# Nanobody mutations against a DUF4326 domain-containing protein

The target is a DUF4326 domain-containing protein from Hyphomicrobiales.

Target sequence: MTTPVRLQLSRRKGFDLRALSESINGREAMHVGRPGRWGNPFVVGKHGDASHCVDLYKALLAGLLRVGAGPDIEALGRTRRFVAENVHELRGKNLACWCRPGAPCHADVLLQVANRPLRDEVR

Starting nanobody, numbered sequentially along the chain: EVQLVESGGGLVQPGRSLTLSCAASGFAVSRNTMGWYRQAPGKQRELVAAISGSGTDYADSVKGRFTISRDNAKNSIYLQMNSLRPEDTALYYCAAVLHHGPVWIYWGQGTQVTVSS

A model of the two together, with the target as the first chain:
Amino acid sequence: MTTPVRLQLSRRKGFDLRALSESINGREAMHVGRPGRWGNPFVVGKHGDASHCVDLYKALLAGLLRVGAGPDIEALGRTRRFVAENVHELRGKNLACWCRPGAPCHADVLLQVANRPLRDEVR
Amino acid sequence: EVQLVESGGGLVQPGRSLTLSCAASGFAVSRNTMGWYRQAPGKQRELVAAISGSGTDYADSVKGRFTISRDNAKNSIYLQMNSLRPEDTALYYCAAVLHHGPVWIYWGQGTQVTVSS
Repeated sequence: MTTPVRLQLSRRKGFDLRALSESINGREAMHVGRPGRWGNPFVVGKHGDASHCVDLYKALLAGLLRVGAGPDIEALGRTRRFVAENVHELRGKNLACWCRPGAPCHADVLLQVANRPLRDEVR
Repeated sequence: EVQLVESGGGLVQPGRSLTLSCAASGFAVSRNTMGWYRQAPGKQRELVAAISGSGTDYADSVKGRFTISRDNAKNSIYLQMNSLRPEDTALYYCAAVLHHGPVWIYWGQGTQVTVSS
């Protein structure tokens, strides 16, 4: 029994996310990269390197980072609210983004949040 | 094991100062996001200040009066609280989100600050 995993999106002709996800572990896939509302609001270069942007995202979702540490405070609030209200849709699914395997990626944060025990999901 | 231990709270008159301390163990404060929350009776817990990497930030209600800082040698963070007001009365919590940890806030036990006129 495998757990949900991160998948890499490709712009290569013929790439089929659904087929890839099924071949890996039979699970549905969800696109969580940019563009879209699942994207990381912290921008590499603007807010730090890739690892730091993922750390900021983690802190945002946990509720520790709402005081002007990056994008507009209201935009950060909208991101956290969107995730809190919708992350149940990601549970049990593979999450796809553009990041290379092994690179820091906000999809790993979403995998953890989406698949945690159903008691303290919004914190 | 992750632990956060606050100290420095107390009863003070309006206009006075206090410094809160938070000693961390089980992780390095320099490599993680740290902050201070407060909760007044009957109110929701609110973020007061955060420090992450080279950046600091503050709630609008405390800007210019409170300063968060970090001492890596003591593995601690501080909150210097100046020009205290009665509305600053609250239980103050040290908080951390770890780079290599789960997506949640590790909390201290809290230290009470009471500003009484």

All structures and binding effects here are computed, and none has been checked by experiment.

## T33W+V103D

Problem: How does the starting nanobody, the first parent, respond to T33W in CDR1 and V103D in CDR3?

Solution: Computed binding goes down sharply. The parent's Thr33 rests against target Ala59 and Leu64, and its Val103 nestles among target Lys58, Leu61, Ala62, Gln112 and Val113. The mutant cannot be placed reliably. Tryptophan may crowd its site, or aspartate may bury a charge in largely nonpolar surroundings.

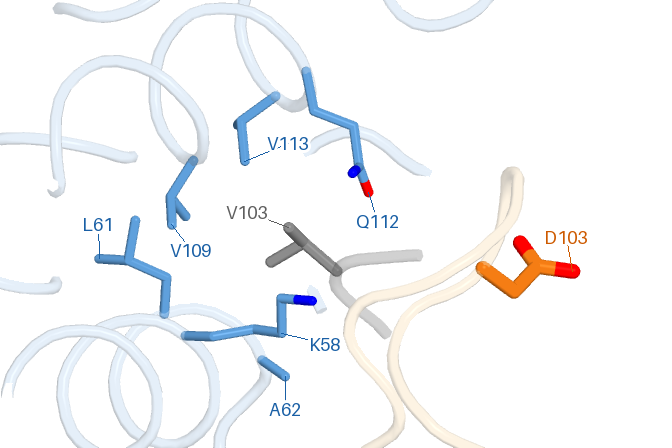
V103D overlaid on the parent's pose near target Lys58, Leu61 and Val113, with the old side chain gray, the new one orange and target residues blue. Throughout, dashed lines are the polar contacts of just the one model drawn; a bond that most other predictions lack is treated as absent in the text.

## D57L

Problem: What happens when D57L makes a CDR2 side chain hydrophobic?

Solution: The mutation is computed to be unfavorable. Binder Asp57 lies against target Val67, and although leucine looks a natural partner for valine, no dependable pose emerges. Some polarity may be useful here.

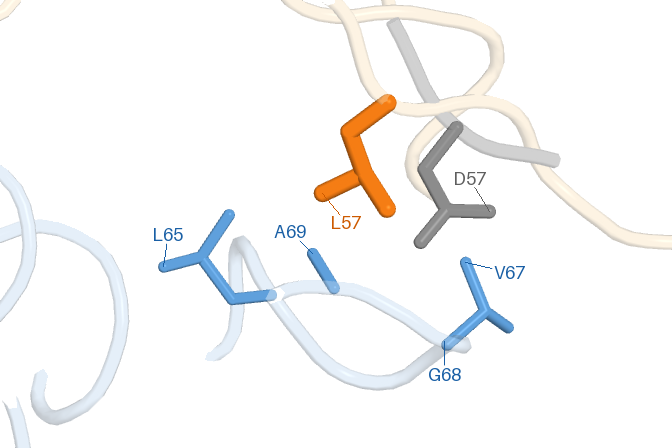
D57L beside target Leu65 and Val67.

## G101R+I105P

Problem: What does G101R+I105P do in CDR3?

Solution: Computed binding goes down. In the parent, the Gly101 backbone hydrogen-bonds to target Lys58, while Ile105 covers target Ala62, Gly63 and Leu64. The mutant's placement is uncertain. Arginine could repel the lysine, or proline could distort the loop.

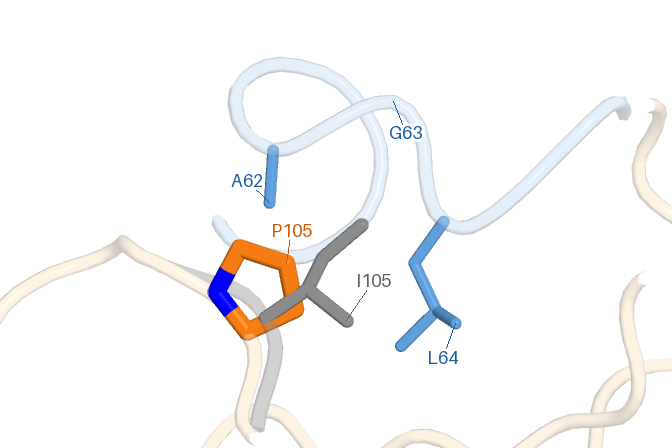
I105P with target Ala62, Gly63 and Leu64.

## T33G+A95F+I105V

Problem: How does T33G in CDR1 combine with A95F+I105V in CDR3?

Solution: The set is computed to be strongly unfavorable. Binder Thr33 and Ile105 both press on target Leu64, which binder Ala95 only grazes. Trimming the first two while enlarging the third may spoil the fit around that leucine, but there is no trustworthy pose to confirm it.

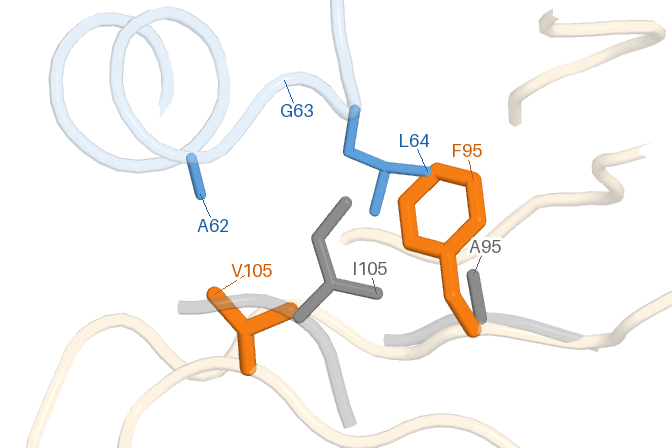
I105V and A95F overlaid on the parent's pose near target Ala62, Gly63 and Leu64.

## W104E

Problem: What follows when W104E swaps a CDR3 aromatic for an acid?

Solution: Computed binding goes up, and this mutant becomes the parent. Tryptophan and glutamate alike only brush target Ala62, so direct contacts do not explain the gain.

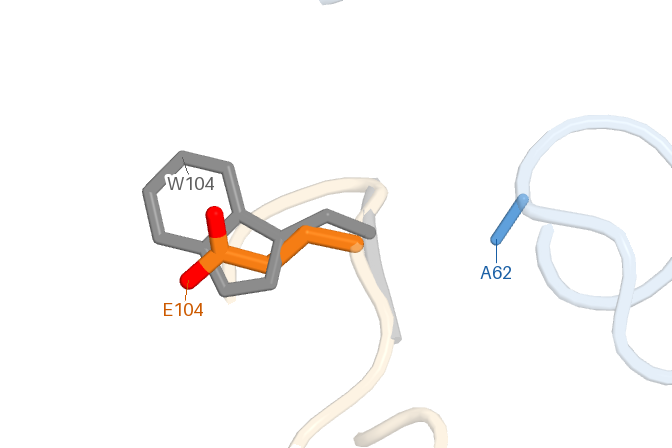
W104E near target Ala62.

## T33L+A96F

Problem: How do larger hydrophobic side chains fare, with T33L in CDR1 and A96F in CDR3?

Solution: Computed binding goes down steeply. Binder Leu33 only skims target Ala59 and Leu64, where threonine sits snugly, and Phe96 loses alanine's light touch on target Leu64. Binder Val97 also leaves target Ala59. This loosening seems to outweigh gains that include a salt bridge from binder Asp57 to target Arg66.

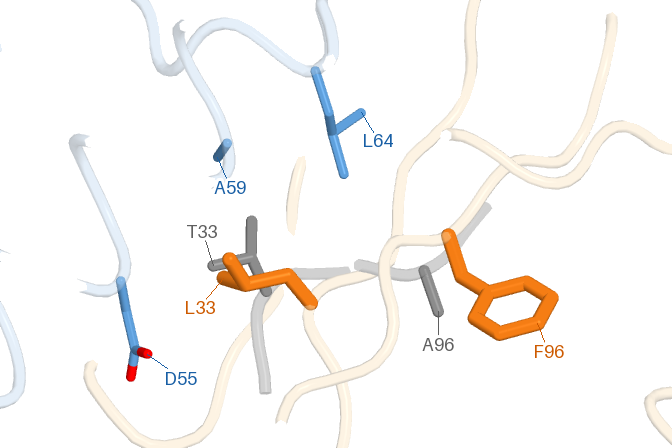
T33L and A96F with target Asp55, Ala59 and Leu64.

## T56I+D57Q+H100D

Problem: What comes of T56I+D57Q in CDR2 together with H100D in CDR3?

Solution: The combination is computed to be favorable and is carried forward. In the current parent, Asp57 leans on target Arg66 and hydrogen-bonds to its backbone. Gln57 does the same and also reaches target Leu65, while binder Ile105 gains contact with target Gly63. Binder position 56 still has no lasting contact, and position 100 still just grazes target Lys58. Glutamine's longer reach plausibly helps, though its share is not isolated.

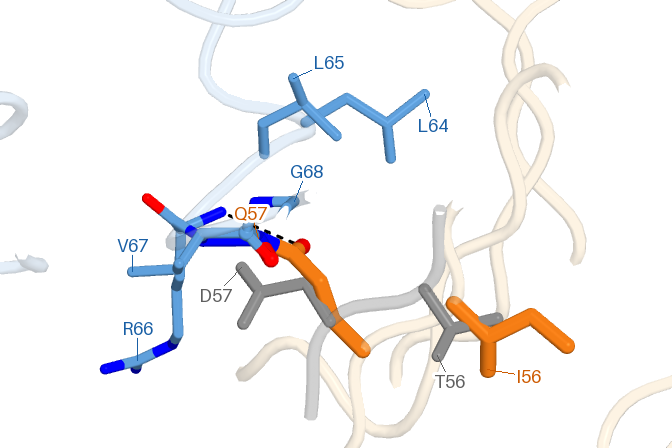
D57Q and T56I with target Leu65, Arg66 and Val67.

## P102Q+V103S

Problem: What is the effect of P102Q+V103S, which makes adjacent CDR3 residues polar?

Solution: Computed binding goes down by a wide margin. Binder Pro102 has only glancing contact with target Lys58 and Gln112, whereas Val103 fills the patch around target Leu61, Ala62 and Val113. The mutant has no reliable pose. Serine may cover that patch poorly, and losing proline may slacken the loop.

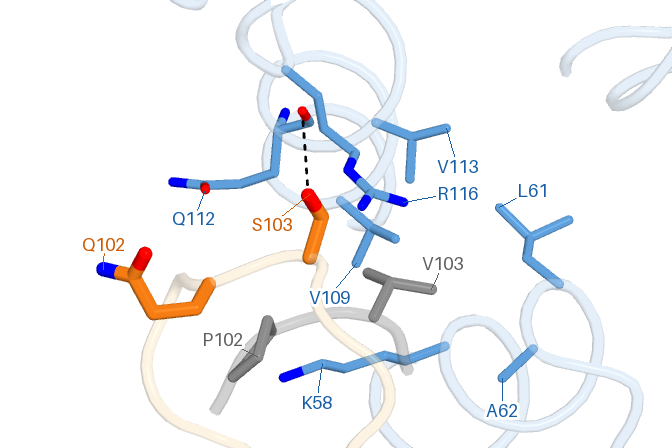
V103S and P102Q near target Lys58, Leu61, Gln112 and Val113.

## S52E+A95R+H99D

Problem: What happens when S52E in CDR2 and A95R+H99D in CDR3 add charges?

Solution: The mutant is computed to be highly unfavorable. The parent's His99 lies against target Asp55 and hydrogen-bonds to it, so aspartate could bring repulsion. Its Ser52 brushes target His52 and Leu56, and its Ala95 brushes target Leu64, where long charged side chains may fit badly. The new pose is too uncertain to separate these causes.

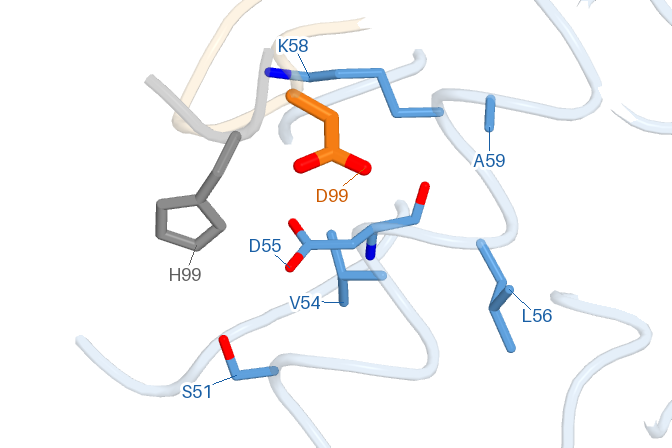
H99D overlaid on the parent's pose near target Asp55 and Lys58.

## G55Y+L98P

Problem: How does the parent respond to G55Y in CDR2 and L98P in CDR3?

Solution: Computed binding goes up, making this the new parent. Binder Gly55 has no stable contact, but Tyr55 settles against target Phe42, His47 and Leu56, a surface suited to an aromatic ring. Pro98 keeps leucine's backbone hydrogen bond to target Lys58. Binder Ser52 now packs against target Leu56, and hydrogen bonds form from binder Tyr37 to the target Leu64 backbone and from the binder Gly101 backbone to target Gln112. Both the ring and a stiffer CDR3 could contribute.

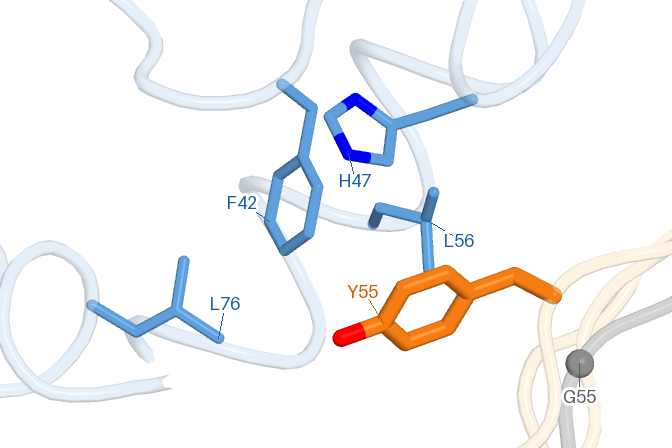
G55Y with target Phe42, His47 and Leu56.

## A28S+Q57E

Problem: What do A28S in CDR1 and Q57E in CDR2 do together?

Solution: The pair is computed to be unfavorable. Binder position 28 stays off the interface. Glu57 keeps glutamine's interactions with target Arg66 but loses target Leu65, suggesting that a neutral amide suits this nonpolar neighbor better.

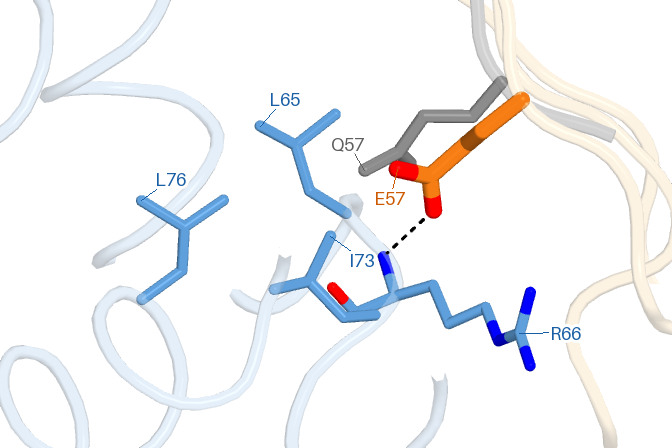
Q57E beside target Leu65 and Arg66.

## Q57A

Problem: What if Q57A shortens that CDR2 side chain to a methyl group?

Solution: Computed binding goes down. Alanine gives up the packing on target Leu65 and Arg66 and the hydrogen bond to the latter's backbone. The salt bridge from binder framework Asp60 to target Arg66 also disappears. This single mutation suggests that glutamine helps secure the target loop.

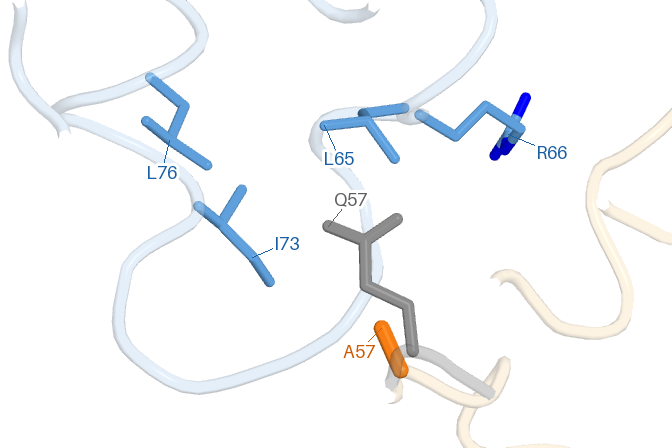
Q57A with target Leu65, Arg66, Ile73 and Leu76.

## V103Y

Problem: How does an aromatic ring fare in CDR3 with V103Y?

Solution: The swap is computed to be unfavorable. Tyrosine keeps valine's packing partners, adds target Arg116 and hydrogen-bonds to the backbone of target Leu61 and Ala62. However, valine's backbone hydrogen bonds to target Gln112 and Arg116 vanish. Although binder Arg31 gains a bond to target Ser51, binder Val97, His99 and Ile105 lose contacts with target Ala62, Lys58 and Gly63, respectively. The ring probably displaces the loop.

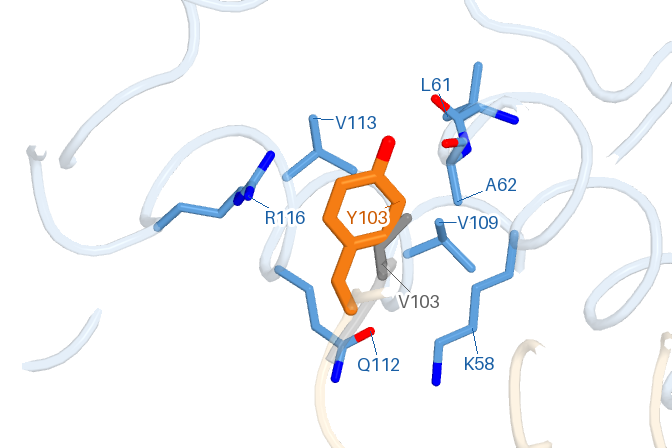
V103Y among target Leu61, Ala62, Gln112 and Arg116.

## R31K+A95F

Problem: What results from R31K in CDR1 with A95F in CDR3?

Solution: Computed binding goes down greatly. Binder Lys31, like arginine, scarcely meets target Asp55. Binder Phe95 turns alanine's faint touch on target Leu64 into packing, joined by binder Trp107. But binder Val97 and Val103 lose target Ala62, and Val103 also loses target Leu61. Phenylalanine may wedge CDR3 away, though it is never tested alone.

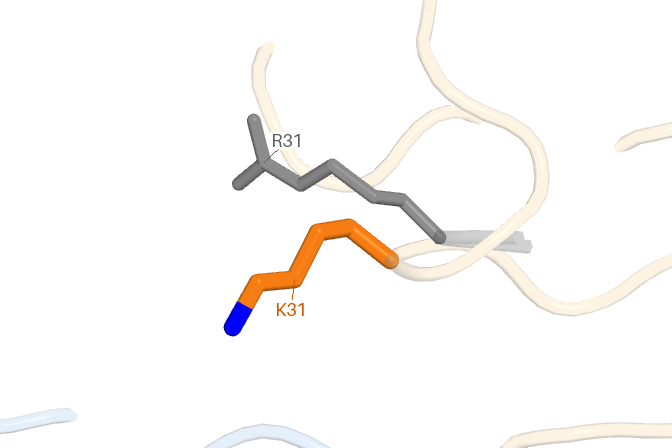
R31K, with no target residue close enough to draw.

## Q57T+Y58V+P102E

Problem: How does Q57T+Y58V in CDR2 combine with P102E in CDR3?

Solution: Together they are computed to be unfavorable. Binder Thr57 trades glutamine's hold on target Leu65 and Arg66 for a faint touch on Val67, and binder Val58 loses tyrosine's marginal contact with target Arg66. Glu102, like proline, only skims target Lys58 and Gln112. Binder Leu47 picks up target Leu65, apparently without making up the loss.

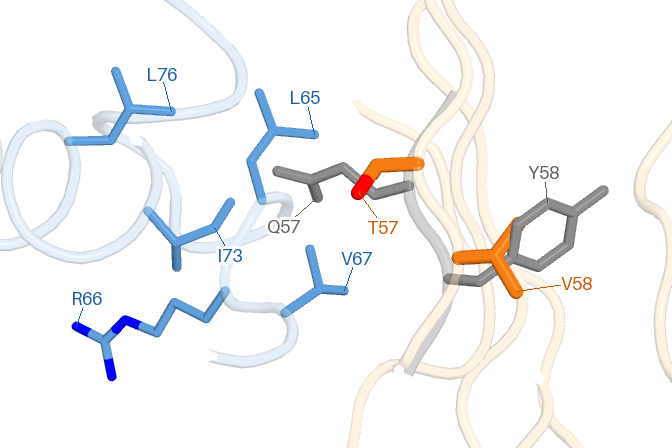
Q57T and Y58V near target Leu65, Arg66 and Val67.

## S52W+G101W+V103I

Problem: What does added bulk do, with S52W in CDR2 and G101W+V103I in CDR3?

Solution: Computed binding goes down. Binder Trp52 keeps serine's contact with target Leu56 and adds target His52 and Asp55, hydrogen-bonding to the latter. Ile103 preserves valine's contacts. Trp101 retains the backbone hydrogen bond to target Lys58 but loses the one to Gln112. The loop may need glycine's flexibility, though the contacts leave the cause unclear.

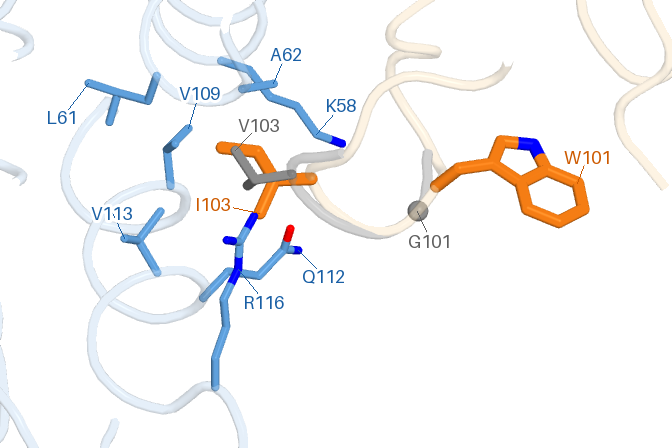
V103I and G101W near target Lys58, Gln112 and Arg116.

## The final design

The best design is the G55Y+L98P mutant, which also inherits W104E and T56I+D57Q+H100D. Its computed binding is far above that of the starting nanobody, and its interface is predicted with confidence.

Final sequence: EVQLVESGGGLVQPGRSLTLSCAASGFAVSRNTMGWYRQAPGKQRELVAAISGSYIQYADSVKGRFTISRDNAKNSIYLQMNSLRPEDTALYYCAAVPHDGPVEIYWGQGTQVTVSS

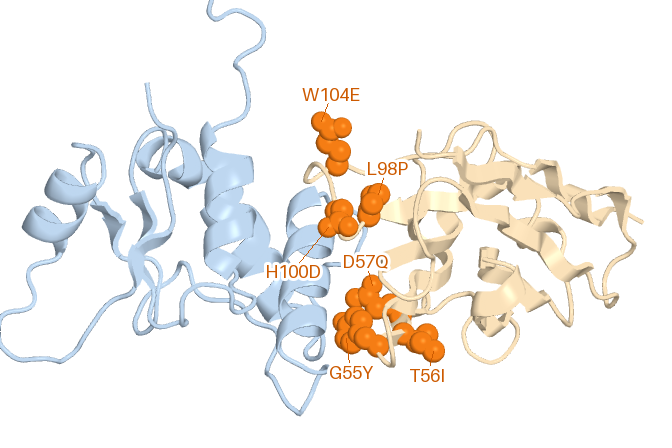
The final complex, with the target pale blue, the binder pale orange and side chains that differ from the start as orange spheres.

## What this target wants from a binder

The predictions favor a CDR3 that lays compact hydrophobic side chains across the target from Lys58 to Leu64. Binder Val97, Val103 and Ile105 do this, with Val103 also reaching target Gln112 and Val113. The loop's backbone hydrogen-bonds to target Lys58, Gln112 and Arg116, and binder His99 pairs with target Asp55. Alongside, binder Thr33 meets target Ala59, and framework Tyr37 bonds to the backbone of target Gly63 and Leu64.

In CDR2, the favored design has an aromatic residue at position 55 facing target Phe42, His47 and Leu56, with a small serine at binder position 52. At binder position 57, the predictions prefer long, neutral, polar glutamine against target Leu65 and Arg66. Framework Leu47 and Asp60 also engage that arginine.

The predictions disfavor tyrosine at binder position 103 and leucine or alanine at 57. Combined mutations also caution, less conclusively, against small polar or charged residues at 103, bulk at 95, 96 or 101, an acid at 99, and replacing Thr33 or Ile105. New contacts appear to be a poor trade when they loosen the fit of CDR3.